# Fitting a minibinder to a DUF7793 protein

We began with a 70-residue minibinder that rested its second and third helices against a largely helical patch of its target, a DUF7793 domain-containing protein from Bacteroidota. Every structure here, and every gain, loss or tie, was computed rather than measured.

Target sequence: MDHKMWYDTDNDILCLEFTRDYLLEDVDPVINRSIELLEGKPYRQMMIFISKTAKVENRETREKTSQAFVTANIQDVAFVGGSAANRMIAKVMLKTGAVKTQGDFFKSKENGIQWLKSKR

Starting binder: SNKEEIEKLFEELVKVIGKDPLESFDILVEIAEKIEELGDDSIDPDQLYDYYEAGDAEAVLKAIEEYLNQ

Backbone model:
């Protein structure tokens, strides 16, 4: 998987950075890595960095990603950057009936970190 | 041009908004992409989504139509 994922131990946040478009084939590897990186961690929080040009492939990818938040038991997600289209798609994914994840959108990493910490 | 593409997408949106929410959303996403590529501050794609989310099809269409008639 060529998207970047890491755990920020200074802030206790799972991080994901899209290196290109987010495709259906990426969803399962991202889920599996998320579960692995969050094992034994104190919080269920994620930060996602999105370039303005990265796109989510299609409707099926959106639907599978919505289920991924449930599967990985993500409680809070901060989106950093992205286009208006990215924000619209993220809002729809978070509104799926089974998803209870709180999400919000930020221009800077530091604002995203502060928001996530406020949810603890 | 991106504005001509927005005109074509608007014509398709008029046909489906209020009837097919999934197709309406997909078209609105494409319109938002084109607006942002233009860098045109006279229309706000986040406001368009707010109207769409509220179910206000008339507000969505009016905002885009006014933009296209500038």
């Amino acid at each position: 998987m060529d998207h970047k994922m890491w755990y920020d131990t200074d802030n206790d946040i799972l991080c994901l950075e899209f290196t290109r478009d987010y495709l259906l084939e990426d969803v399962d590897p991202v889920i599996n890595r998320s579960i692995e990186l969050l094992e034994g961690k104190p919080y269920r929080q994620m930060m996602i960095f999105i370039s303005k040009t990265a796109k989510v492939e299609n409707r099926e990818t959106r639907e599978k990603t919505s289920q991924a938040f449930v599967t990985a038991n993500i409680q809070d997600v901060a989106f950093v950057g992205g286009s208006a289209a990215n924000r619209m798609i993220a809002k729809v994914m978070l509104k799926t009936g089974a998803v209870k994840t709180q999400g919000d959108f930020f221009k800077s990493k530091e604002n995203g970190i502060q928001w996530l910490k406020s949810k603890r | 041009s991106n504005k001509e593409e927005i005109e074509k997408l608007f014509e398709e949106l008029v046909k489906v908004i209020g009837k097919d929410p999934l197709e309406s959303f997909d078209i609105l996403v494409e319109i938002a992409e084109k607006i942002e590529e233009l860098g045109d501050d006279s229309i706000d794609p986040d406001q368009l989504y707010d109207y769409y989310e509220a179910g206000d099809a008339e507000a969505v269409l009016k905002a885009i139509e006014e933009y296209l008639n500038q």

At the centre, binder residues F25, L28, V29 and Y49 covered the target's hydrophobic M88, I89 and V92. Around them, binder acids met target bases: D26 paired with R59 and R62, E33 with K55, E36 with K52, D46 with R87, and E53 with K95. Each variant was made from the best design so far, which we will call the parent.

## 1. E36D

With E36D, the design was predicted to bind better. This helix 2 acid gave up its salt bridge to target K52, but kept its hydrogen bond to the A84 backbone and added others to S83 and the A85 backbone. Aspartate probably suited the start of that target helix, where backbone NH groups are exposed. Elsewhere, binder E23 paired with target R59 and binder A32 met A85 and M88, while binder E33 lost its K55 bridge. This became the parent.

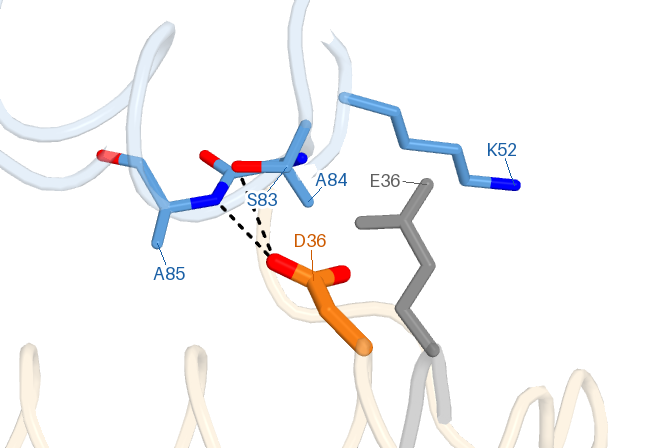
E36D beside target K52, S83, A84 and A85, with the old side chain gray, the new one orange and the target's residues blue. Only one of the repeated predictions is pictured each time, with dashes for its possible hydrogen bonds; the description keeps to bonds found in a majority of the models.

## 2. L22A, V29I, E53Y

Combining L22A, V29I and E53Y was expected to give a weaker binder. Alanine 22 hardly reached target R59, isoleucine 29 touched R62 as well as I89, and tyrosine 53 lay against K95 without the former salt bridge. The losses may have outweighed the added packing, though no single replacement could be blamed.

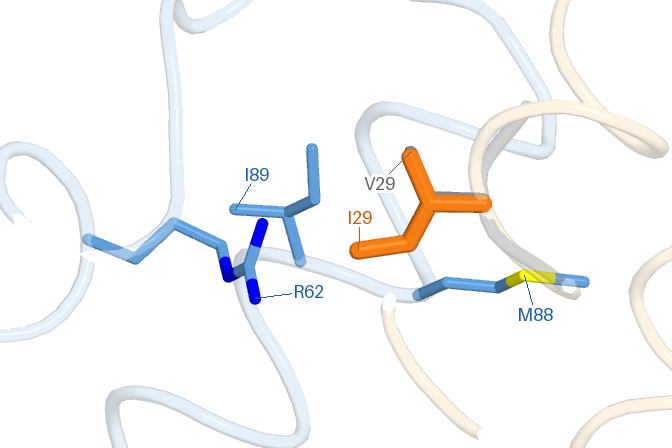
V29I with target R62, M88 and I89.

## 3. L22D, D46E, Y49L

The variant carrying L22D, D46E and Y49L was predicted to bind far worse. On helix 3, glutamate 46 preserved the bridge to target R87, but leucine 49 reached only M88, where tyrosine had also covered K91 and V92. Aspartate 22 scarcely met target R59, and binder E23 lost its bridge to that arginine. Both helices thus gave up contacts, and either could have mattered.

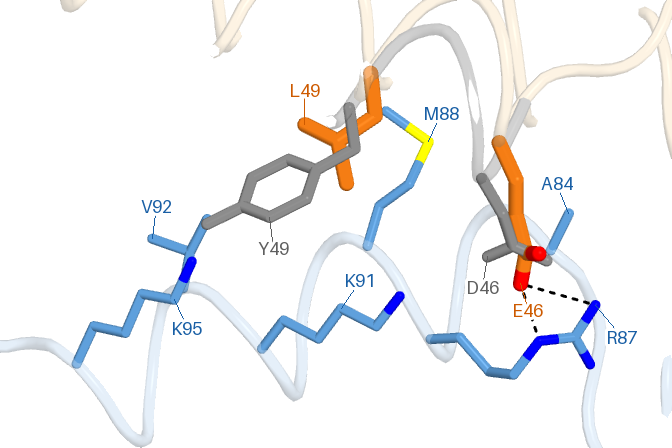
Y49L and D46E facing target R87, M88, K91 and V92.

## 4. L22A

On its own, L22A was predicted to bind about as well as the parent, which we kept. Alanine still touched target R59 here, so leucine's extra bulk seemed dispensable.

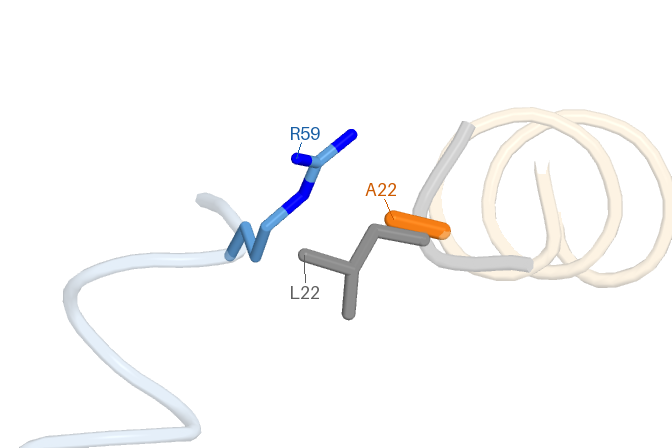
L22A next to target R59.

## 5. F25D, D36N, Y49F

Next came F25D, D36N and Y49F, expected to make a far weaker binder. The whole binder sat differently. Residue 25 left target R62 and V92 and paired with K95, residue 36 abandoned S83 through A85 for K55, and residue 49 shifted toward A84 and A85. Putting a charge in the hydrophobic centre while removing one from the edge plausibly undid the original arrangement.

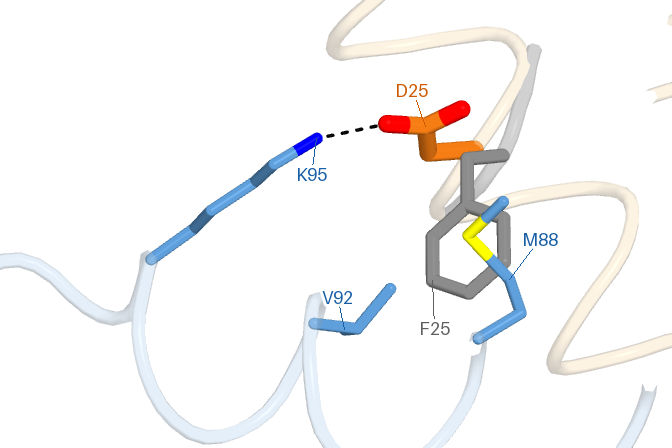
F25D with target M88, V92 and K95, the old binder laid onto the new pose.

## 6. L22A, E33Q, P45L

Together, L22A, E33Q and P45L yielded a design predicted to bind better. On helix 3, proline 45 had touched only target A84, whereas leucine also reached M88, which binder L28 now left. Glutamine 33 merely grazed target K55, binder E37 moved against that lysine, and alanine 22 only brushed target R59. Leucine may have improved the packing, but it was never tested alone. All three replacements were carried forward.

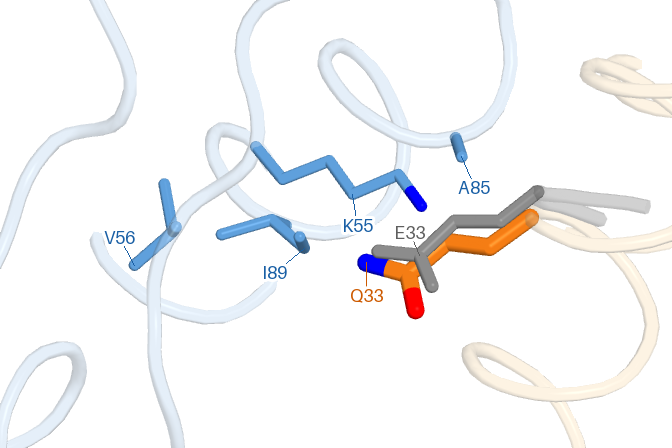
E33Q near target K55, V56, A85 and I89.

## 7. F25A, D26E, E53Q

F25A, D26E and E53Q left the design predicted to bind much worse. Alanine 25 retained target V92 but lost R62 and M88. The longer acid at 26 still paired with target R62, but lost its R59 bridge and approached E63, a like charge. Glutamine 53 surrendered the bridge to target K95. Thinner packing and poorer charge matching probably added up.

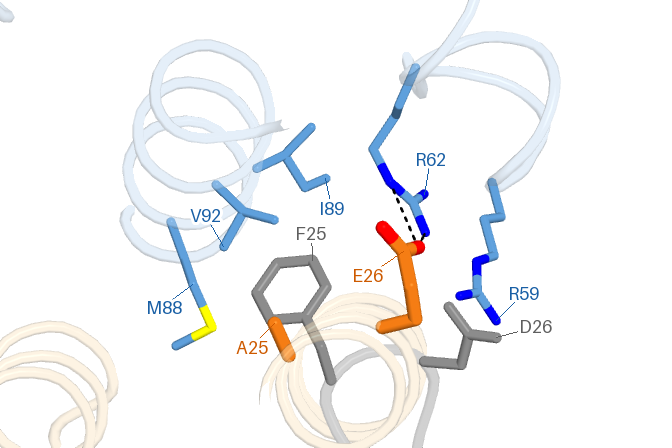
D26E and F25A opposite target R59, R62, M88, I89 and V92.

## 8. F25I, V29I, E53Y

With F25I, V29I and E53Y, we had what was expected to be a stronger binder. Isoleucine 25 kept only target V92, while isoleucine 29 held I89 and took over R62 and M88. Tyrosine 53 exchanged a salt bridge for packing against target K95. Binder L28 also regained target M88, and binder D46 added a bridge to K91.

Notice that V29I and E53Y had appeared in variant 2, with F25 present. Shrinking residue 25 may have complemented enlarging residue 29, a helical turn away, although the parents differed too. This variant became the parent.

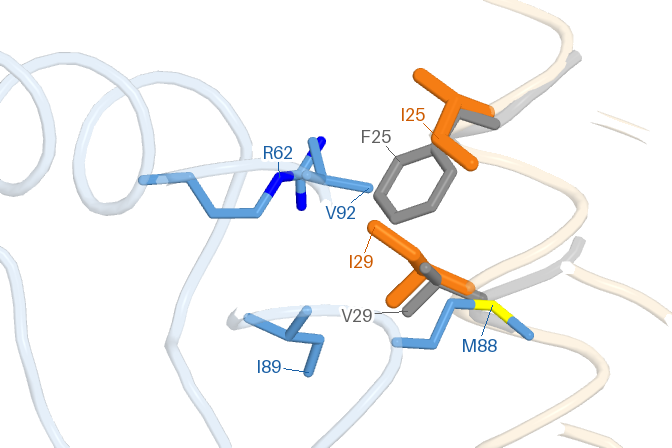
V29I and F25I against target R62, M88, I89 and V92.

## 9. I29L

The single replacement I29L was predicted to make the design bind worse. Leucine kept target R62, M88 and I89 and even added V92, but binder L28 lost M88 and binder A32 lost A85. Simply moving a side-chain branch seems to have disturbed the neighbours' fit.

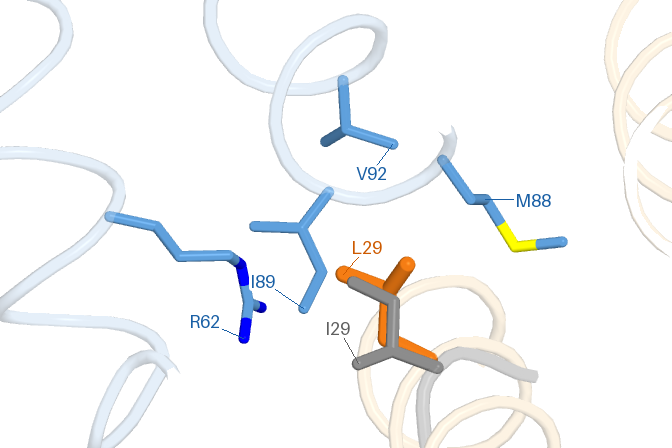
I29L among target R62, M88, I89 and V92.

## 10. L48V, D50P, A54N

Three helix 3 replacements, L48V, D50P and A54N, were expected to produce a weaker binder. None of these positions touched the target consistently, before or after, yet binder I29 lost target M88. The effect was presumably indirect: all three new residues tend to favor helices less than those they replaced, especially proline.

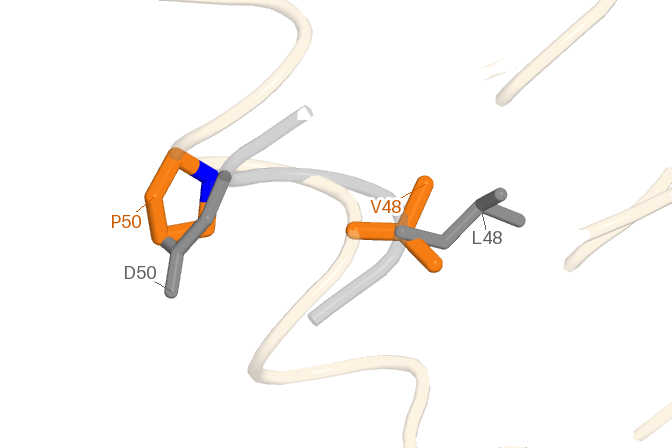
L48V and D50P, with no target residue close enough to draw.

## 11. S1G

S1G was expected to be neither a stronger nor a weaker binder. Serine and glycine alike made no lasting target contact from this terminal loop, and the parent stayed.

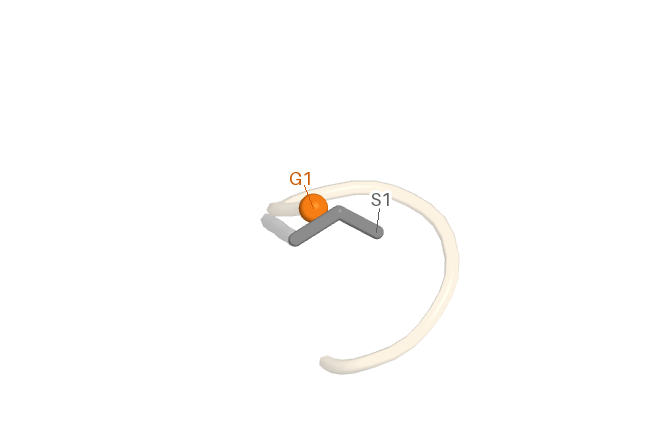
S1G, with no target residue within drawing distance.

## 12. L28D, A32V, D36S

After L28D, A32V and D36S, the design was predicted to bind far worse. It could not be placed reliably on the target, so we had no new contacts to read. In the parent, these helix 2 residues had engaged target M88, A85 and S83. A charge beside methionine, crowding at 32 and the missing acid at 36 were all possible causes.

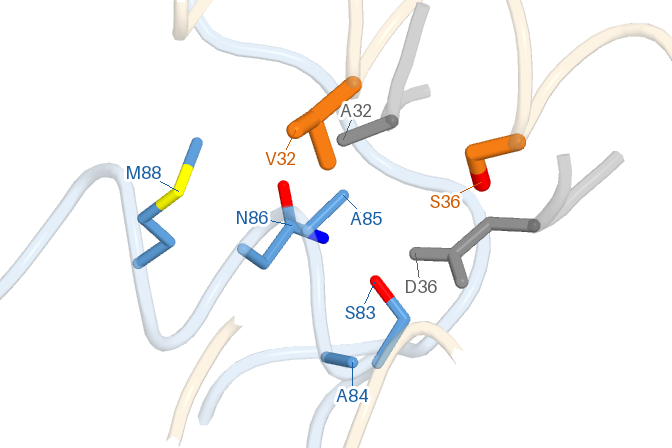
D36S and A32V with target S83, A84, A85, N86 and M88.

## 13. D26N, D36N, E37K

Replacing three acids through D26N, D36N and E37K was expected to give a much weaker binder. Asparagine 26 offered a hydrogen bond to target R62 in place of salt bridges to R59 and R62. Asparagine 36 traded its hydrogen bonds with target S83 and A85 for the K52 backbone, and lysine 37 let go of K55. This basic rim appeared to need negative partners.

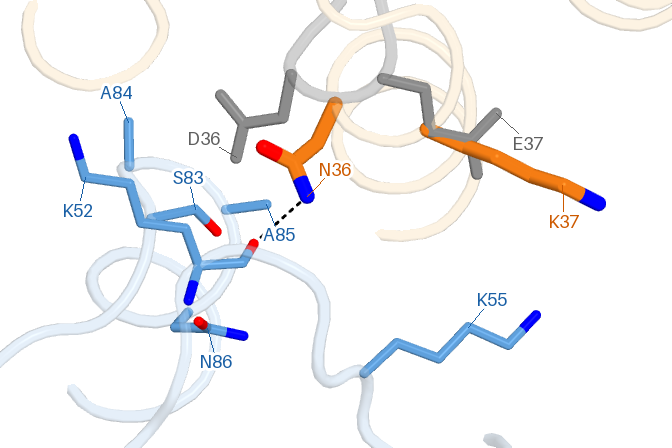
D36N and E37K near target K52, K55, S83 and A85.

## 14. E23I, I29Y, Y49H

A design with E23I, I29Y and Y49H was predicted to bind much worse. Its placement was too uncertain for contacts to explain why. Isoleucine 23 could not have kept the salt bridge to target R59, tyrosine 29 may have been too bulky beside I89, and histidine 49 may have covered M88 and K91 less well.

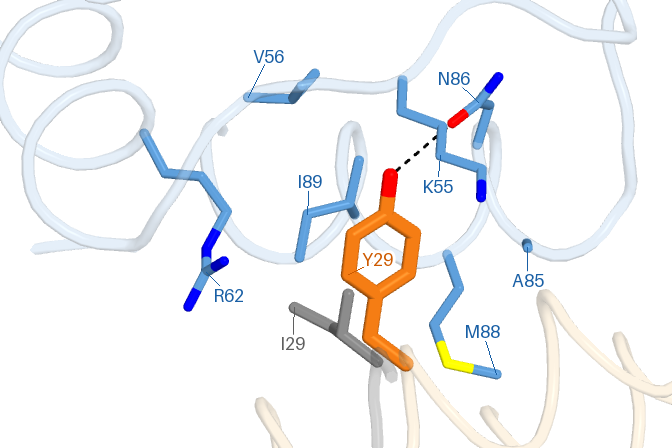
I29Y with target residues including R62, A85, M88 and I89.

## 15. L28A

L28A alone was expected to be a far weaker binder. Alanine hardly reached target M88, and binder I29 and A32 lost that methionine too. Here we could assign the effect to one replacement: in this parent, leucine 28 apparently supported the whole cluster around M88.

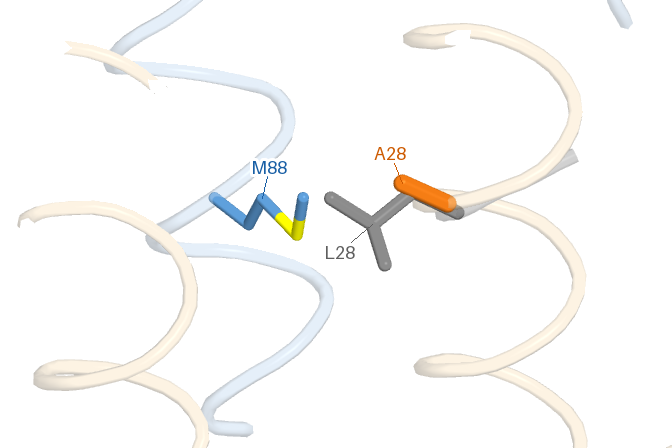
L28A beside target M88.

## 16. A32L, D46N, Y49P

When A32L, D46N and Y49P came together, the design was predicted to bind far worse. Asparagine 46 exchanged its bridges to target R87 and K91 for a hydrogen bond to the A84 backbone, although binder D50 picked up both partners. Leucine 32 added target A84, while binder L45 lost A84 and binder D36 lost A85. Proline 49 touched target R87, M88 and K91, but may have strained helix 3, just as leucine may have crowded its neighbours.

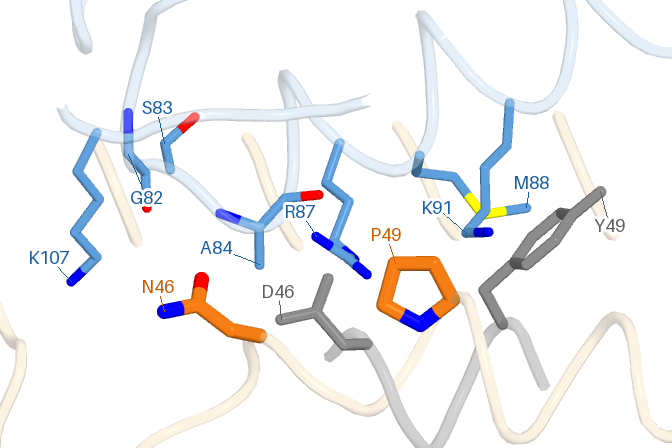
Y49P and D46N near target A84, R87, M88 and K91.

## 17. A22L, E23D, I25Y

The combination of A22L, E23D and I25Y was expected to be a much weaker binder. Residue 22 still only skimmed target R59, and residue 23 still paired with it. Tyrosine 25 kept target V92 and reached R62, while binder I29 lost R62 and binder D36 lost its packing against A85. The ring may have competed with I29 for space, though these modest shifts did not fully explain so large a drop.

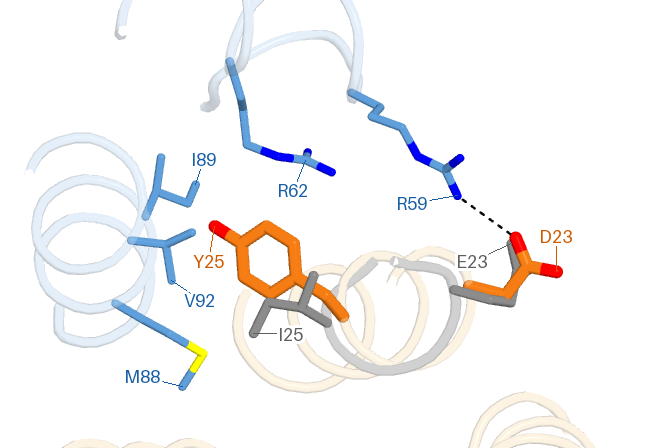
I25Y and E23D with target R59, R62, M88, I89 and V92.

## The final design and what the target wanted

The best design was variant 8, predicted to bind far better than the start, with a confidently modelled interface. It carried L22A, F25I, V29I, E33Q, E36D, P45L and E53Y.

Final binder: SNKEEIEKLFEELVKVIGKDPAESIDILIEIAQKIDELGDDSIDLDQLYDYYYAGDAEAVLKAIEEYLNQ

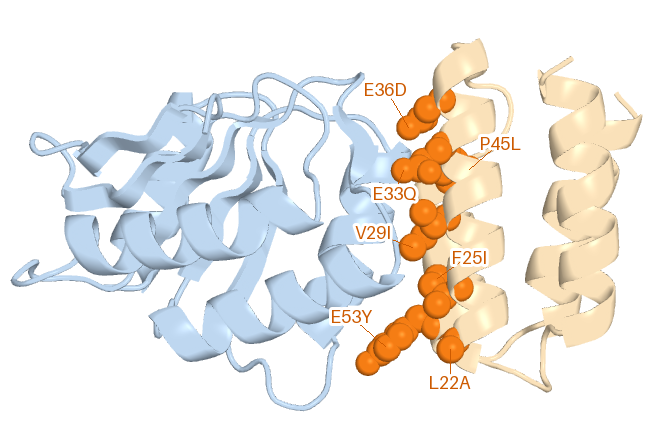
The whole final complex, with the target pale blue, the binder pale orange and the side chains that differ from the start as orange spheres.

So what did the predictions favor? At the centre, they favored closely fitted aliphatic side chains on helix 2: binder I25 against target V92, L28 against M88, I29 across R62, M88 and I89, and a small A32 against A85 and M88. Single replacements supported leucine over alanine at 28 and isoleucine over leucine at 29. Helix 3 completed the cover with L45 on target A84, Y49 on M88 and K91, and Y53 on K95, although these positions were only changed in groups.

Around the rim, they favored acids: binder E23 and D26 for target R59, D26 also for R62, E37 for K55, and D46 for R87 and K91. The clearest case was the short aspartate at 36, hydrogen-bonded to target S83 and the A85 backbone. Binder positions 1 and 22 tolerated smaller residues.

They disfavored designs that stripped away those acids, put charge at 25 or 28, trimmed L28, set tyrosine at 25 or 29, or introduced proline within helix 3. Most of those warnings came from combined replacements, but together they pointed to intact helices holding a snug hydrophobic patch around target M88, bordered by negative charge.